Mutating an antibody Fv against a Lachnospiraceae poly(A) polymerase

A tyrosine on one of the target's helices sits at the heart of this site, with all three heavy-chain loops of the starting antibody gathered around its ring. The target is poly(A) polymerase from Lachnospiraceae, or possibly a single domain of it. All structures and binding effects described here are computed, and only experiments could confirm them.

Target sequence: MKIDKVKDIDQLFEVVDGCDGGVTLVTTEGDRLNIKSKLTQYVALSYIFTAGSRIGEMELLADKPEDEAKLKAYIDSQSK

Starting Fv: VH: EVKLVESGGGLVQPGGSLRLACATSGFTSNMGLTSWVRQPPGKALEWLGFIGKLGRSETTEYSASVKGRFTISRDNSQSSLYLQMNTLRAEDSATYYCARDLFGIPATFPYWGQGTLVTVSA VL: DIVMTQSPSSLAVSAGEKVTMNCKSSQSLLRRISGKNQLAWYQQKPGQSPKLLIYWASTRESGVPDRFTGSGSGTDFALTISSVQAEDLAVYYCKQAYETITFGGGTKLEIK

Modelled complex:
């Protein structure tokens, strides 16, 4: 799944927090960030505010199928 | 001037509880994280957890070593944060520091308090 | 968790000598999106709180003397003191913040 139009990063983290399994954010440069960690969410937020356009096309990977559905619903809501 | 001052350390018996405080002042932004870090005598530093704002929500996270026993909280009316330590064990004996980062340099601690000593013994 | 291994555990040198101490991580600390290694160095003098020296592996914190230099990337990092002074007597810790936060075991520097 890809997140190239994230309008509310707070809502993304709330959806991730509601997942039962692991969730990985893959950056455009190939970083694999464990965003079930609050520290990693904080680091990601800092990069978004300071790096700007470098967060454009990121990918979300869920370990569990039911979590993948939650993330897909969120991504679809961001595309309008 | 940015300051962090820990207090509340002392002698406590195994199984007991203790509440540490970290008085903060001089910070111009609420975006940073404040962490608790401990150091047993003669040993390395160990990060315990943090409290801070992620967007609109204030949140905490704990290291596996203390999760379930320790709780970090904040009292904005007193510019203080707290470490509540329950079910204390001998291995919790350490100097306890609070430390804070800057949002633009995340999880890097330019600010430290002086530390407060906790001794857990029978 | 990411394991941080520092070497040597201790060393003693004369004032004016150059020293290098090493820090290895069990996985890469490079965040590619920022180009920054999530590694910092701290100095802890006897009886004092830790003091930040270096962040992002090689960026010197404000007020830290030029004789302190951080280097390395990925999994291998070093702190170099080009001309050791008497006041550099301390334990030096590396710390990662790539995933959670873990400190190395420290390198104790003594001045002969």
């Amino acid at each position: 799944m890809k997140i190239d139009k994230v309008k509310d990063i707070d809502q993304l983290f709330e959806v991730v927090d509601g997942c039962d399994g692991g969730v990985t954010l893959v950056t455009t440069e190939g970083d694999r960030l464990n965003i079930k960690s609050k520290l990693t969410q904080y680091v990601a937020l800092s990069y978004i505010f300071t790096a700007g356009s470098r967060i454009g096309e990121m990918e979300l990977l869920a370990d569990k199928p039911e979590d993948e559905a939650k993330l897909k619903a969120y991504i679809d809501s961001q595309s309008k | 001037e940015v300051k962090l001052v820990e207090s509340g350390g002392g002698l406590v018996q195994p199984g007991g509880s203790l509440r540490l405080a970290c008085a903060t002042s001089g910070f111009t932004s609420n975006m940073g994280l404040t962490s608790w870090v401990r150091q047993p005598p003669g040993k390395a530093l160990e990060w315990l957890g943090f409290i801070g704002k992620l967007g609109r929500s204030e949140t905490t996270e704990y290291s596996a070593s203390v999760k379930g026993r320790f709780t970090i909280s904040r009292d904005n009316s007193q510019s203080s944060l707290y470490l509540q330590m329950n079910t204390l064990r001998a291995e919790d004996s350490a100097t306890y520091y609070c430390a804070r980062d800057l949002f633009g340099i995340p999880a890097t601690f330019p600010y430290w308090g002086q530390g407060t000593l906790v001794t857990v013994s029978a | 968790d990411i394991v941080m291994t520092q070497s040597p555990s201790s060393l003693a040198v004369s004032a004016g000598e150059k020293v290098t101490m090493n820090c290895k991580s069990s996985q890469s600390l490079l965040r590619r999106i920022s180009g920054k290694n999530q590694l910092a160095w701290y100095q802890q003098k006897p009886g004092q709180s830790p003091k930040l020296l270096i962040y992002w592996a090689s960026t010197r914190e404000s007020g830290v003397p030029d004789r302190f230099t951080g280097s390395g990337s990925g999994t291998d990092f070093a702190l170099t003191i080009s001309s050791v002074q008497a006041e550099d007597l301390a334990v030096y810790y590396c710390k990662q913040a790539y995933e959670t936060i873990t400190f190395g075991g420290g390198t104790k520097l003594e001045i002969k």

Binder residues carry the prefix H: for the heavy chain or L: for the light chain, and target residues have no prefix. Numbering runs sequentially along each chain.

That central tyrosine is Tyr42. Nearby, CDR-H2 covers Lys38 and Leu39, while CDR-H3 lies along the helix around Ser46. CDR-L1 meets a second tyrosine, Tyr47, and the stretch from Thr27 to Asp31. Each round mutates the baseline, meaning the best design so far, and is judged against it.

1. H:Leu33Phe + H:Phe50Glu comes out far behind in the prediction. In the baseline, H:Leu33 of CDR-H1 rests against Tyr42, and H:Phe50 of CDR-H2 covers Lys38 and Leu39. The variant cannot be placed reliably on the target, so its contacts are unknown. A larger ring may crowd Tyr42, or glutamate may be a poor cover for the nonpolar Leu39. Neither mutation is kept.

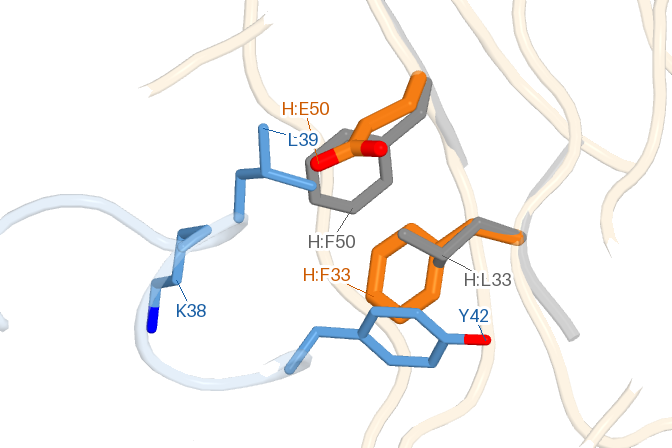
H:Leu33Phe + H:Phe50Glu laid onto the baseline pose near Lys38, Leu39 and Tyr42, with old side chains gray, new ones orange and target residues blue. Only one of the repeated predictions is pictured each time, with dashes for its possible hydrogen bonds; only those that persist from model to model count as bonds in the text.

2. With H:Leu54Asp + L:Ile101Asn, predicted affinity decreases sharply. H:Leu54 in CDR-H2 lies against Gln41 and Tyr42, and L:Ile101 in CDR-L3 touches Leu39. No dependable structure emerges for the variant. Both mutations put a polar group where a hydrocarbon of similar size meets the target, which plausibly weakens hydrophobic packing. The baseline stands.

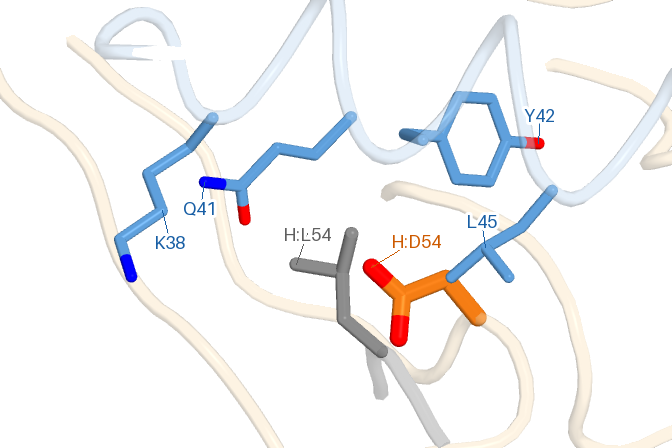
H:Leu54Asp beside Lys38, Gln41, Tyr42 and Leu45.

3. H:Leu54Phe + H:Arg56His + L:Arg32Ala is predicted to be harmless, ranking about level with the baseline. The phenylalanine keeps Tyr42 and trades Gln41 for Lys38 and Leu45, while position H:56 remains at the fringe near Asp10. In CDR-L1, alanine gives up packing against Asp31 but preserves the hydrogen bond to it, which comes from the binder's backbone. Framework residue H:Glu61 loses its hold on Ser37. Gains and losses may cancel, and the set is not adopted.

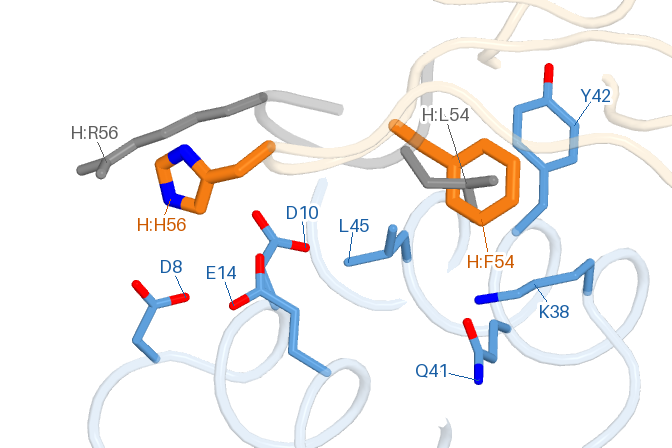
H:Leu54Phe + H:Arg56His among Asp10, Lys38, Gln41, Tyr42 and Leu45.

4. H:Phe103Leu + H:Pro106Phe + L:Ile33Pro ranks worse and is dropped. The original CDR-H3 residues together cover Tyr42, Val43, Leu45, Ser46 and Phe49, while L:Ile33 touches Thr27 and Tyr47 and bonds to Asp31 through its backbone. Proline restricts the backbone and lacks an amide hydrogen, so removing one and adding another could disturb both loops. The variant's placement is too uncertain to check this.

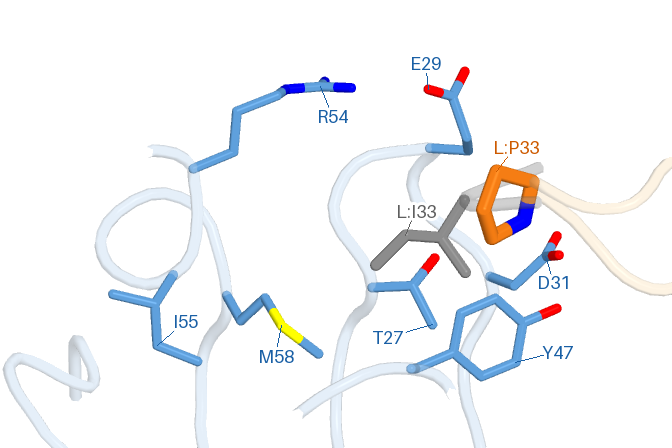
L:Ile33Pro with Thr27, Glu29, Asp31 and Tyr47.

5. H:Phe103Trp + L:Arg31Glu is predicted to be severely damaging, so the baseline is unchanged. H:Phe103 lies along the helix from Tyr42 to Phe49, and L:Arg31 leans on Val43 and Tyr47. One mutation enlarges a ring, and the other puts a negative charge in a loop facing the acidic Glu29 and Asp31. Repulsion is a reasonable guess, but there is no trustworthy model of the complex to support it.

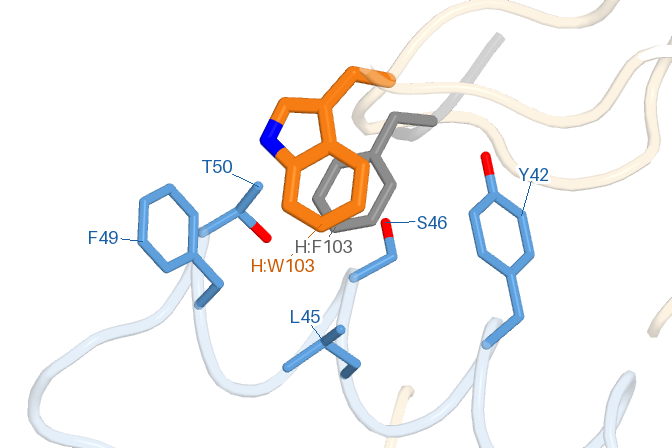
H:Phe103Trp next to Tyr42, Leu45, Ser46 and Phe49.

6. H:Asp101Asn + H:Leu102Pro + L:Arg31Asn ranks far worse and is discarded. In CDR-H3, H:Asp101 hydrogen-bonds to Tyr42, which H:Leu102 only grazes. Asparagine is generally a weaker acceptor than aspartate, proline could bend the loop, and a short polar residue at L:31 may cover Val43 and Tyr47 poorly. The binding geometry is unresolved, leaving all three explanations open.

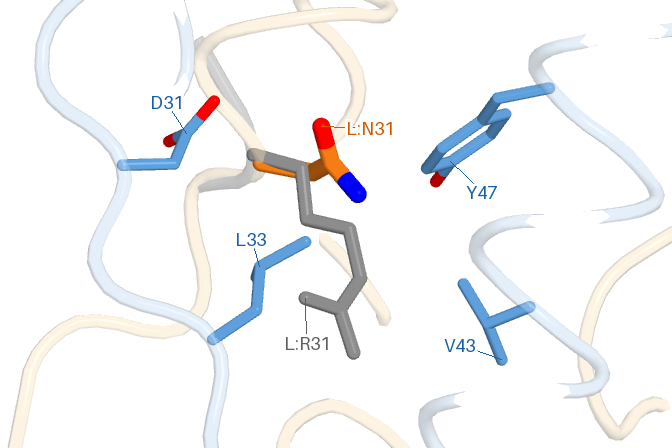
L:Arg31Asn laid onto the baseline pose near Asp31, Leu33, Val43 and Tyr47.

7. For H:Arg56His + H:Pro106Trp + L:Ser34Val, predicted affinity decreases. H:Pro106 fits against Tyr42, Val43 and Ser46, and L:Ser34 hydrogen-bonds to Tyr47. The new contacts cannot be read with confidence. Valine cannot supply serine's side-chain bond, and a bulky ring at H:106 has now appeared in two losing variants, hinting at limited room there. Nothing is carried forward.

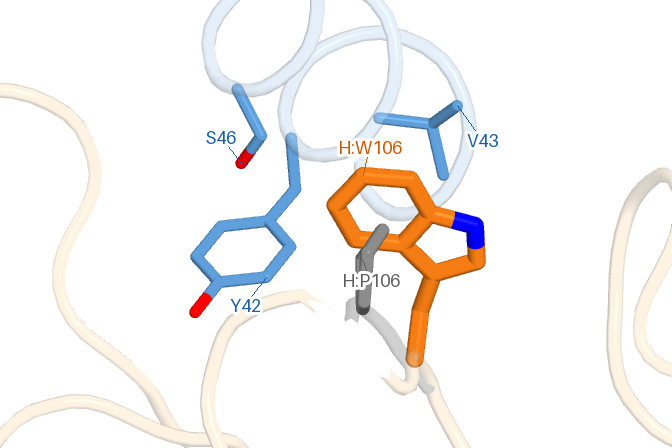
H:Pro106Trp facing Tyr42, Val43 and Ser46.

8. L:Arg31Leu comes out ahead in the prediction and becomes the baseline. Where arginine touches Val43 and Tyr47, leucine settles among Asp31, the target's Leu33 and Tyr47. The surroundings of Tyr47 also change: H:Pro106 and L:Gln38 now pack against it and L:Trp56 of CDR-L2 hydrogen-bonds to it, although L:Ile33 lets go. As a lone mutation, leucine earns the credit, probably because a compact nonpolar side chain suits the surface between Leu33 and Tyr47.

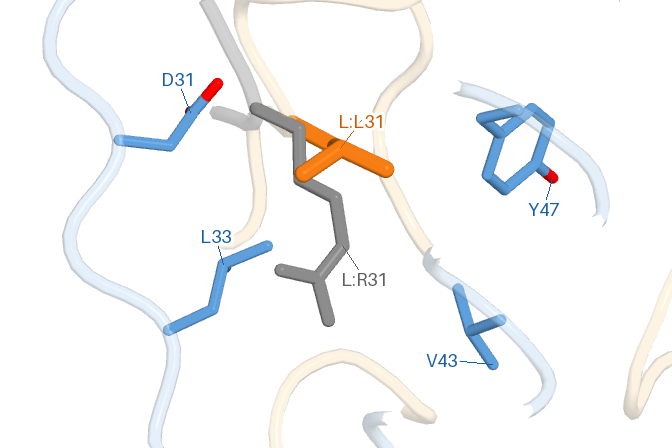
L:Arg31Leu amid Asp31, Leu33, Val43 and Tyr47.

9. H:Leu33Ala + H:Phe103Trp is predicted to be advantageous, and both mutations are kept. Alanine still touches Tyr42 and adds a backbone hydrogen bond to it, whereas tryptophan only skims Ser46 and Thr50, giving up phenylalanine's closer contacts with Tyr42 and Ser46. Elsewhere, H:Phe50 reaches Tyr42, H:Trp47 meets Leu39, and the H:Gly104 backbone bonds to Ser46. A smaller residue at H:33 may let Tyr42 sit closer, consistent with round 1, though neither mutation is tested alone. Tryptophan's acceptance here also casts suspicion on the glutamate in round 5.

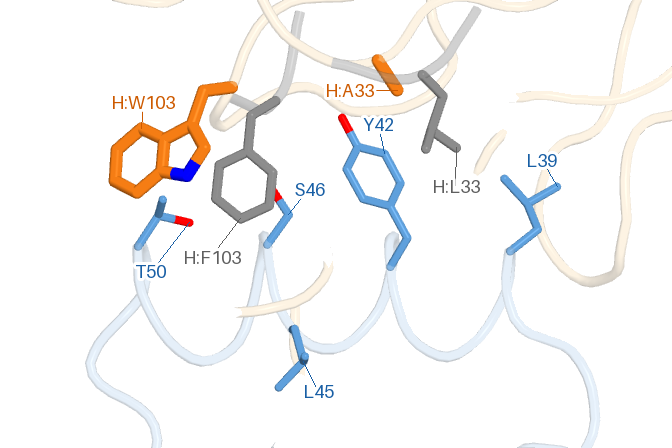
H:Leu33Ala + H:Phe103Trp around Leu39, Tyr42, Ser46 and Thr50.

10. H:Gly55Leu leaves predicted affinity essentially unchanged. This CDR-H2 glycine hardly reaches Asp10 and Leu45, while leucine contacts Ile9, Asp10 and Phe49, and neighbouring H:Arg56 gains a salt bridge to Asp10. The added contacts do not explain the flat result, a reminder that a larger interface need not rank better. Glycine stays.

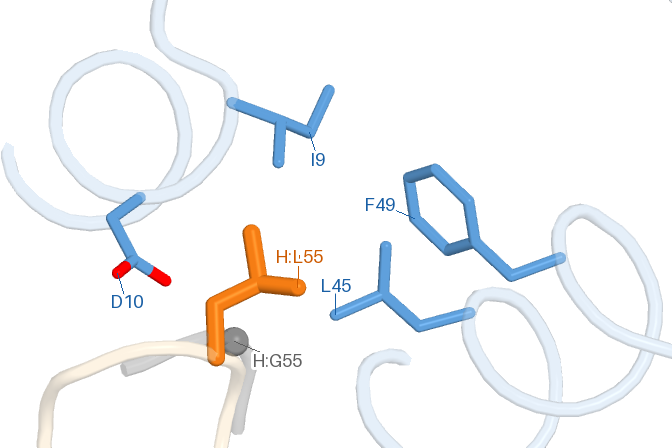
H:Gly55Leu near Ile9, Asp10, Leu45 and Phe49.

11. H:Pro106Glu + L:Ala97Val + L:Thr100Gly is predicted to be harmful and is set aside. Proline spans Tyr42, Val43, Ser46 and Tyr47, but glutamate merely brushes Ser46. The hydrogen bonds from H:Asp101 to Tyr42 and from H:Gly104 to Ser46 disappear, although H:Ile105 gains contact with Ser46. Both CDR-L3 positions are marginal before and after, so replacing the snug proline with a charged side chain is the likeliest cause.

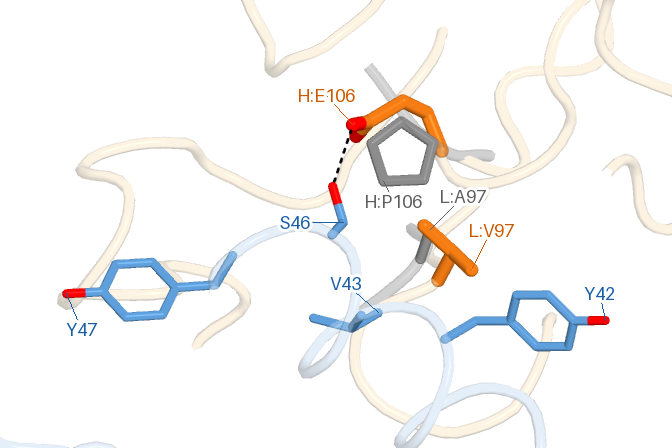
H:Pro106Glu + L:Ala97Val with Tyr42, Val43, Ser46 and Tyr47.

12. With H:Gly104Ser + L:Arg32Lys + L:Ile33Tyr, predicted affinity increases, and all three enter the baseline. Tyrosine keeps isoleucine's contact with Thr27 and exchanges Glu29 and Ile48 for Leu33 and Tyr47. Lysine stays against Glu29 and Asp31 much as arginine does, and both light-chain positions retain their backbone bonds to Asp31. Serine loses glycine's backbone bond to Ser46, but H:Trp103 forms one instead. The broader aromatic surface at L:33 may drive the gain, though the round does not isolate it.

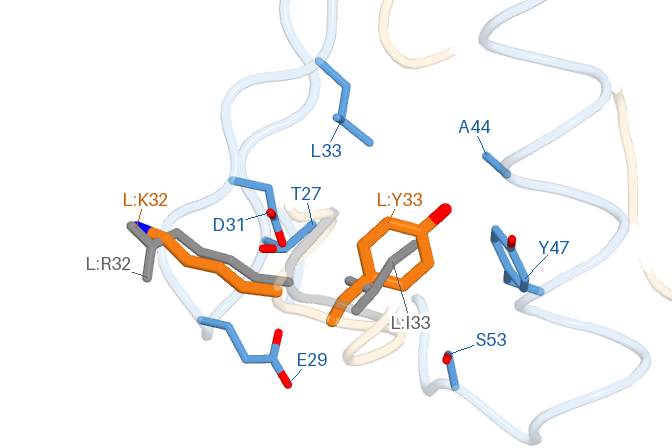
L:Arg32Lys + L:Ile33Tyr beside Thr27, Glu29, Asp31, Leu33 and Tyr47.

13. H:Gly55Arg + H:Pro106Asp + L:Ser34Tyr falls far behind in the prediction and is not kept. Arginine makes attractive contacts, including a salt bridge to Asp17 and a hydrogen bond to Gln41, and L:Tyr34 touches Tyr47 as serine does. Aspartate, however, holds none of proline's contacts, and both H:Ala33 and H:Asp101 lose their hydrogen bonds to Tyr42. New polar contacts at the rim apparently cannot repay disruption at the centre.

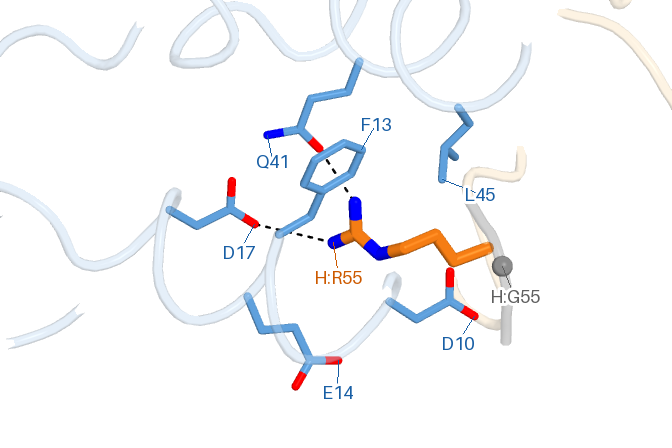
H:Gly55Arg among Asp10, Phe13, Asp17 and Gln41.

14. H:Ala107Val + L:Ser34Val + L:Gln38Leu ranks better and becomes the baseline. In CDR-H3, valine packs against Leu39 and Tyr42, which alanine scarcely reaches. Both new CDR-L1 residues stay on Tyr47, though glutamine's hydrogen bond is lost and L:Tyr33 and L:Lys36 leave that ring. Farther away, H:Leu54 gains Phe13 and the H:Arg56 backbone bonds to Asp10. Better nonpolar packing plausibly explains the combined gain. L:Ser34Val also appears in round 7, so H:Pro106Trp now looks the more likely problem there.

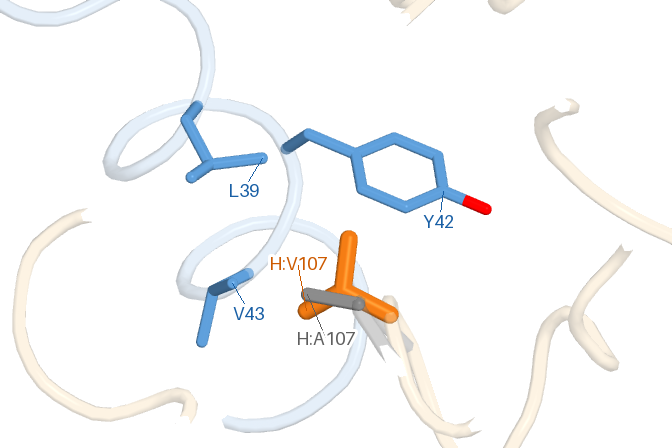
H:Ala107Val facing Leu39, Tyr42 and Val43.

15. L:Tyr33Gly is predicted to be damaging, and tyrosine is retained. In the current baseline, the tyrosine lies against Thr27, Ile48 and Met58 and hydrogen-bonds to the backbone of Ile55. Glycine preserves only the bond from its own backbone to Asp31. This single mutation suggests that the side chain contributes beyond that anchor, although glycine's flexibility may add to the cost.

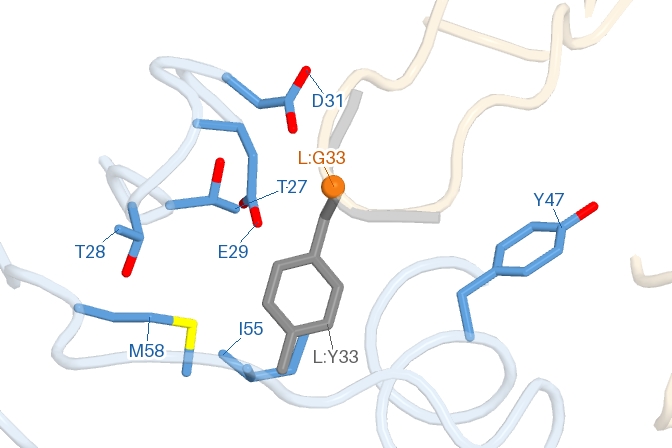
L:Tyr33Gly with Thr27, Asp31, Ile55 and Met58.

16. H:Ser104Tyr + L:Leu30Pro + L:Leu31Tyr brings a large decrease in predicted affinity, leaving the baseline in place. Positions H:104 and L:30 remain peripheral, while L:Tyr31 keeps Leu33 and Tyr47 but swaps Asp31 for Val43. Packing is lost between H:Trp103 and Tyr42 and between L:Trp56 and Tyr47. These modest shifts do not fully explain the drop; the added bulk or the proline may strain the loops.

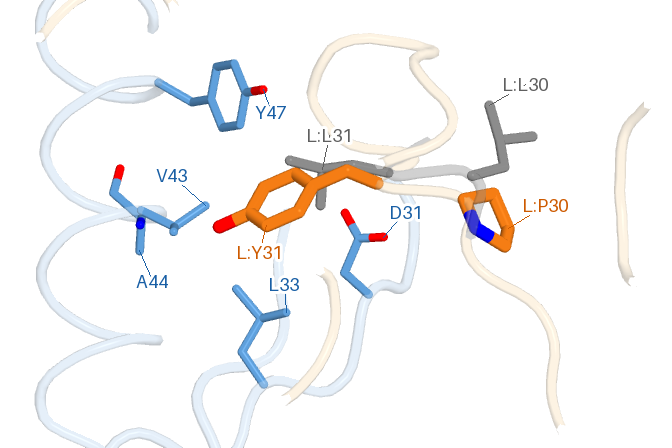
L:Leu30Pro + L:Leu31Tyr near Asp31, Leu33, Val43 and Tyr47.

17. H:Ser104Asn + L:Leu38Ala is predicted to be very harmful and is rejected. Asparagine, like serine, makes only glancing contact around Ser46 and Tyr47. Alanine loses leucine's packing against Tyr47, and across the interface CDR-H2 loses contacts with Asp8, Asp10 and Phe13. L:Tyr33 returns to Tyr47, but a gap left at L:38 could still be costly, as could a change in CDR-H3 shape.

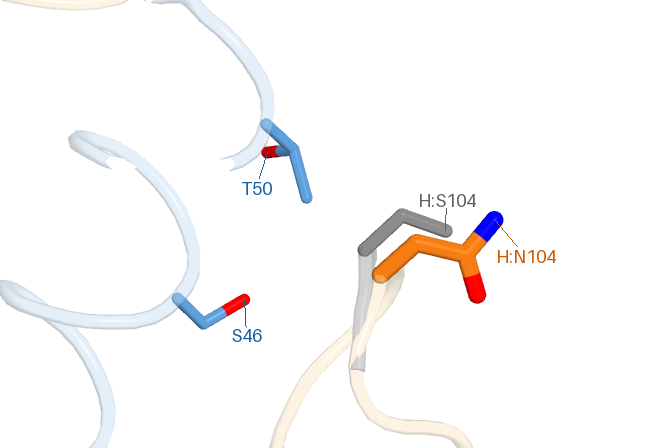
H:Ser104Asn next to Ser46 and Thr50.

18. H:Ser104Tyr + L:Leu31Arg ranks far worse, and neither mutation is adopted. The tyrosine reaches Thr50, while the restored arginine touches Asp31 and Leu33 but not Tyr47. H:Arg56 also loses its salt bridge to Asp8 and its backbone bond to Asp10. The result agrees with the preference for leucine in round 8, although every variant that replaces H:Ser104 ranks far worse, so that position may share the blame.

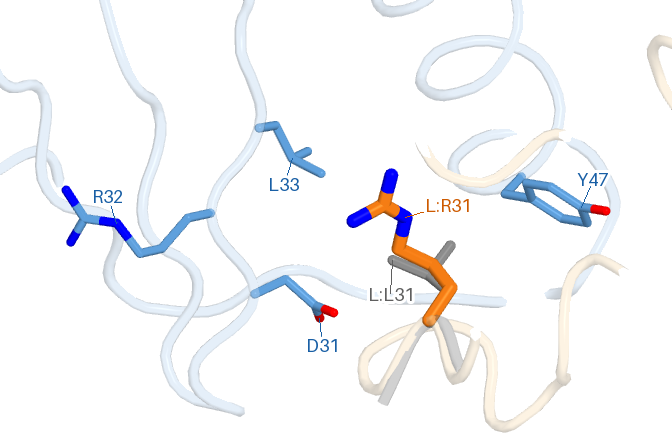
L:Leu31Arg beside Asp31, Arg32, Leu33 and Tyr47.

The best design overall is the baseline from round 14, which ranks far better than the start and has a confidently predicted interface. It carries H:Leu33Ala + H:Phe103Trp + H:Gly104Ser + H:Ala107Val + L:Arg31Leu + L:Arg32Lys + L:Ile33Tyr + L:Ser34Val + L:Gln38Leu.

Final Fv: VH: EVKLVESGGGLVQPGGSLRLACATSGFTSNMGATSWVRQPPGKALEWLGFIGKLGRSETTEYSASVKGRFTISRDNSQSSLYLQMNTLRAEDSATYYCARDLWSIPVTFPYWGQGTLVTVSA VL: DIVMTQSPSSLAVSAGEKVTMNCKSSQSLLLKYVGKNLLAWYQQKPGQSPKLLIYWASTRESGVPDRFTGSGSGTDFALTISSVQAEDLAVYYCKQAYETITFGGGTKLEIK

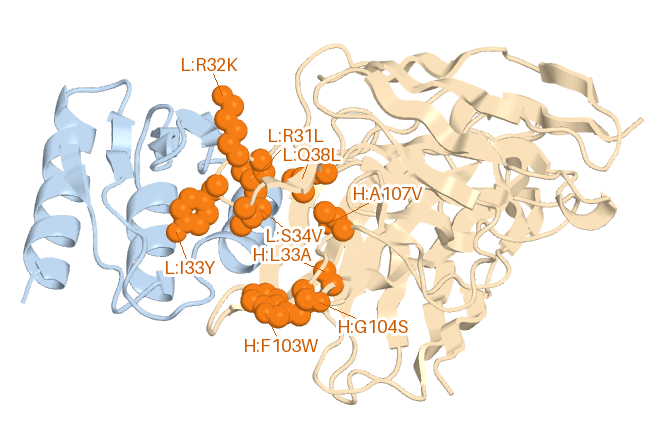
The whole final complex, with the target pale blue, the binder pale orange and the side chains that differ from the start as orange spheres.

Against this target, the predictions favor close, mostly nonpolar packing around Tyr42 and Tyr47, supported by hydrogen bonds. At Tyr42, that means a small residue at H:33, a hydrogen-bonding aspartate at H:101, an aromatic ring at H:103 and valine at H:107, with proline at H:106 spanning both tyrosines. Hydrophobic residues at H:50, H:54 and L:101 extend the cover over Leu39 and Leu45, while H:Glu61 bonds to Ser37 and the backbone just beyond it.

Around Tyr47, the favored side chains are aliphatic: leucine at L:31 and L:38 and valine at L:34, with L:Trp56 supplying a hydrogen bond. The CDR-L1 backbone holds Asp31, and tyrosine at L:33 reaches Thr27, Ile48 and Met58. The evidence is firmest for L:Leu31 and L:Tyr33, each tested by a single mutation; the other preferences rest on combined mutations or modelled contacts.

The predictions argue against charged or bulky residues at H:106, polar replacements in the hydrophobic cover, new prolines in the contacting loops, and cutting back the side chains at L:33 or L:38. Extra rim contacts from H:55 bring no predicted benefit, so the fit around the two tyrosines comes first.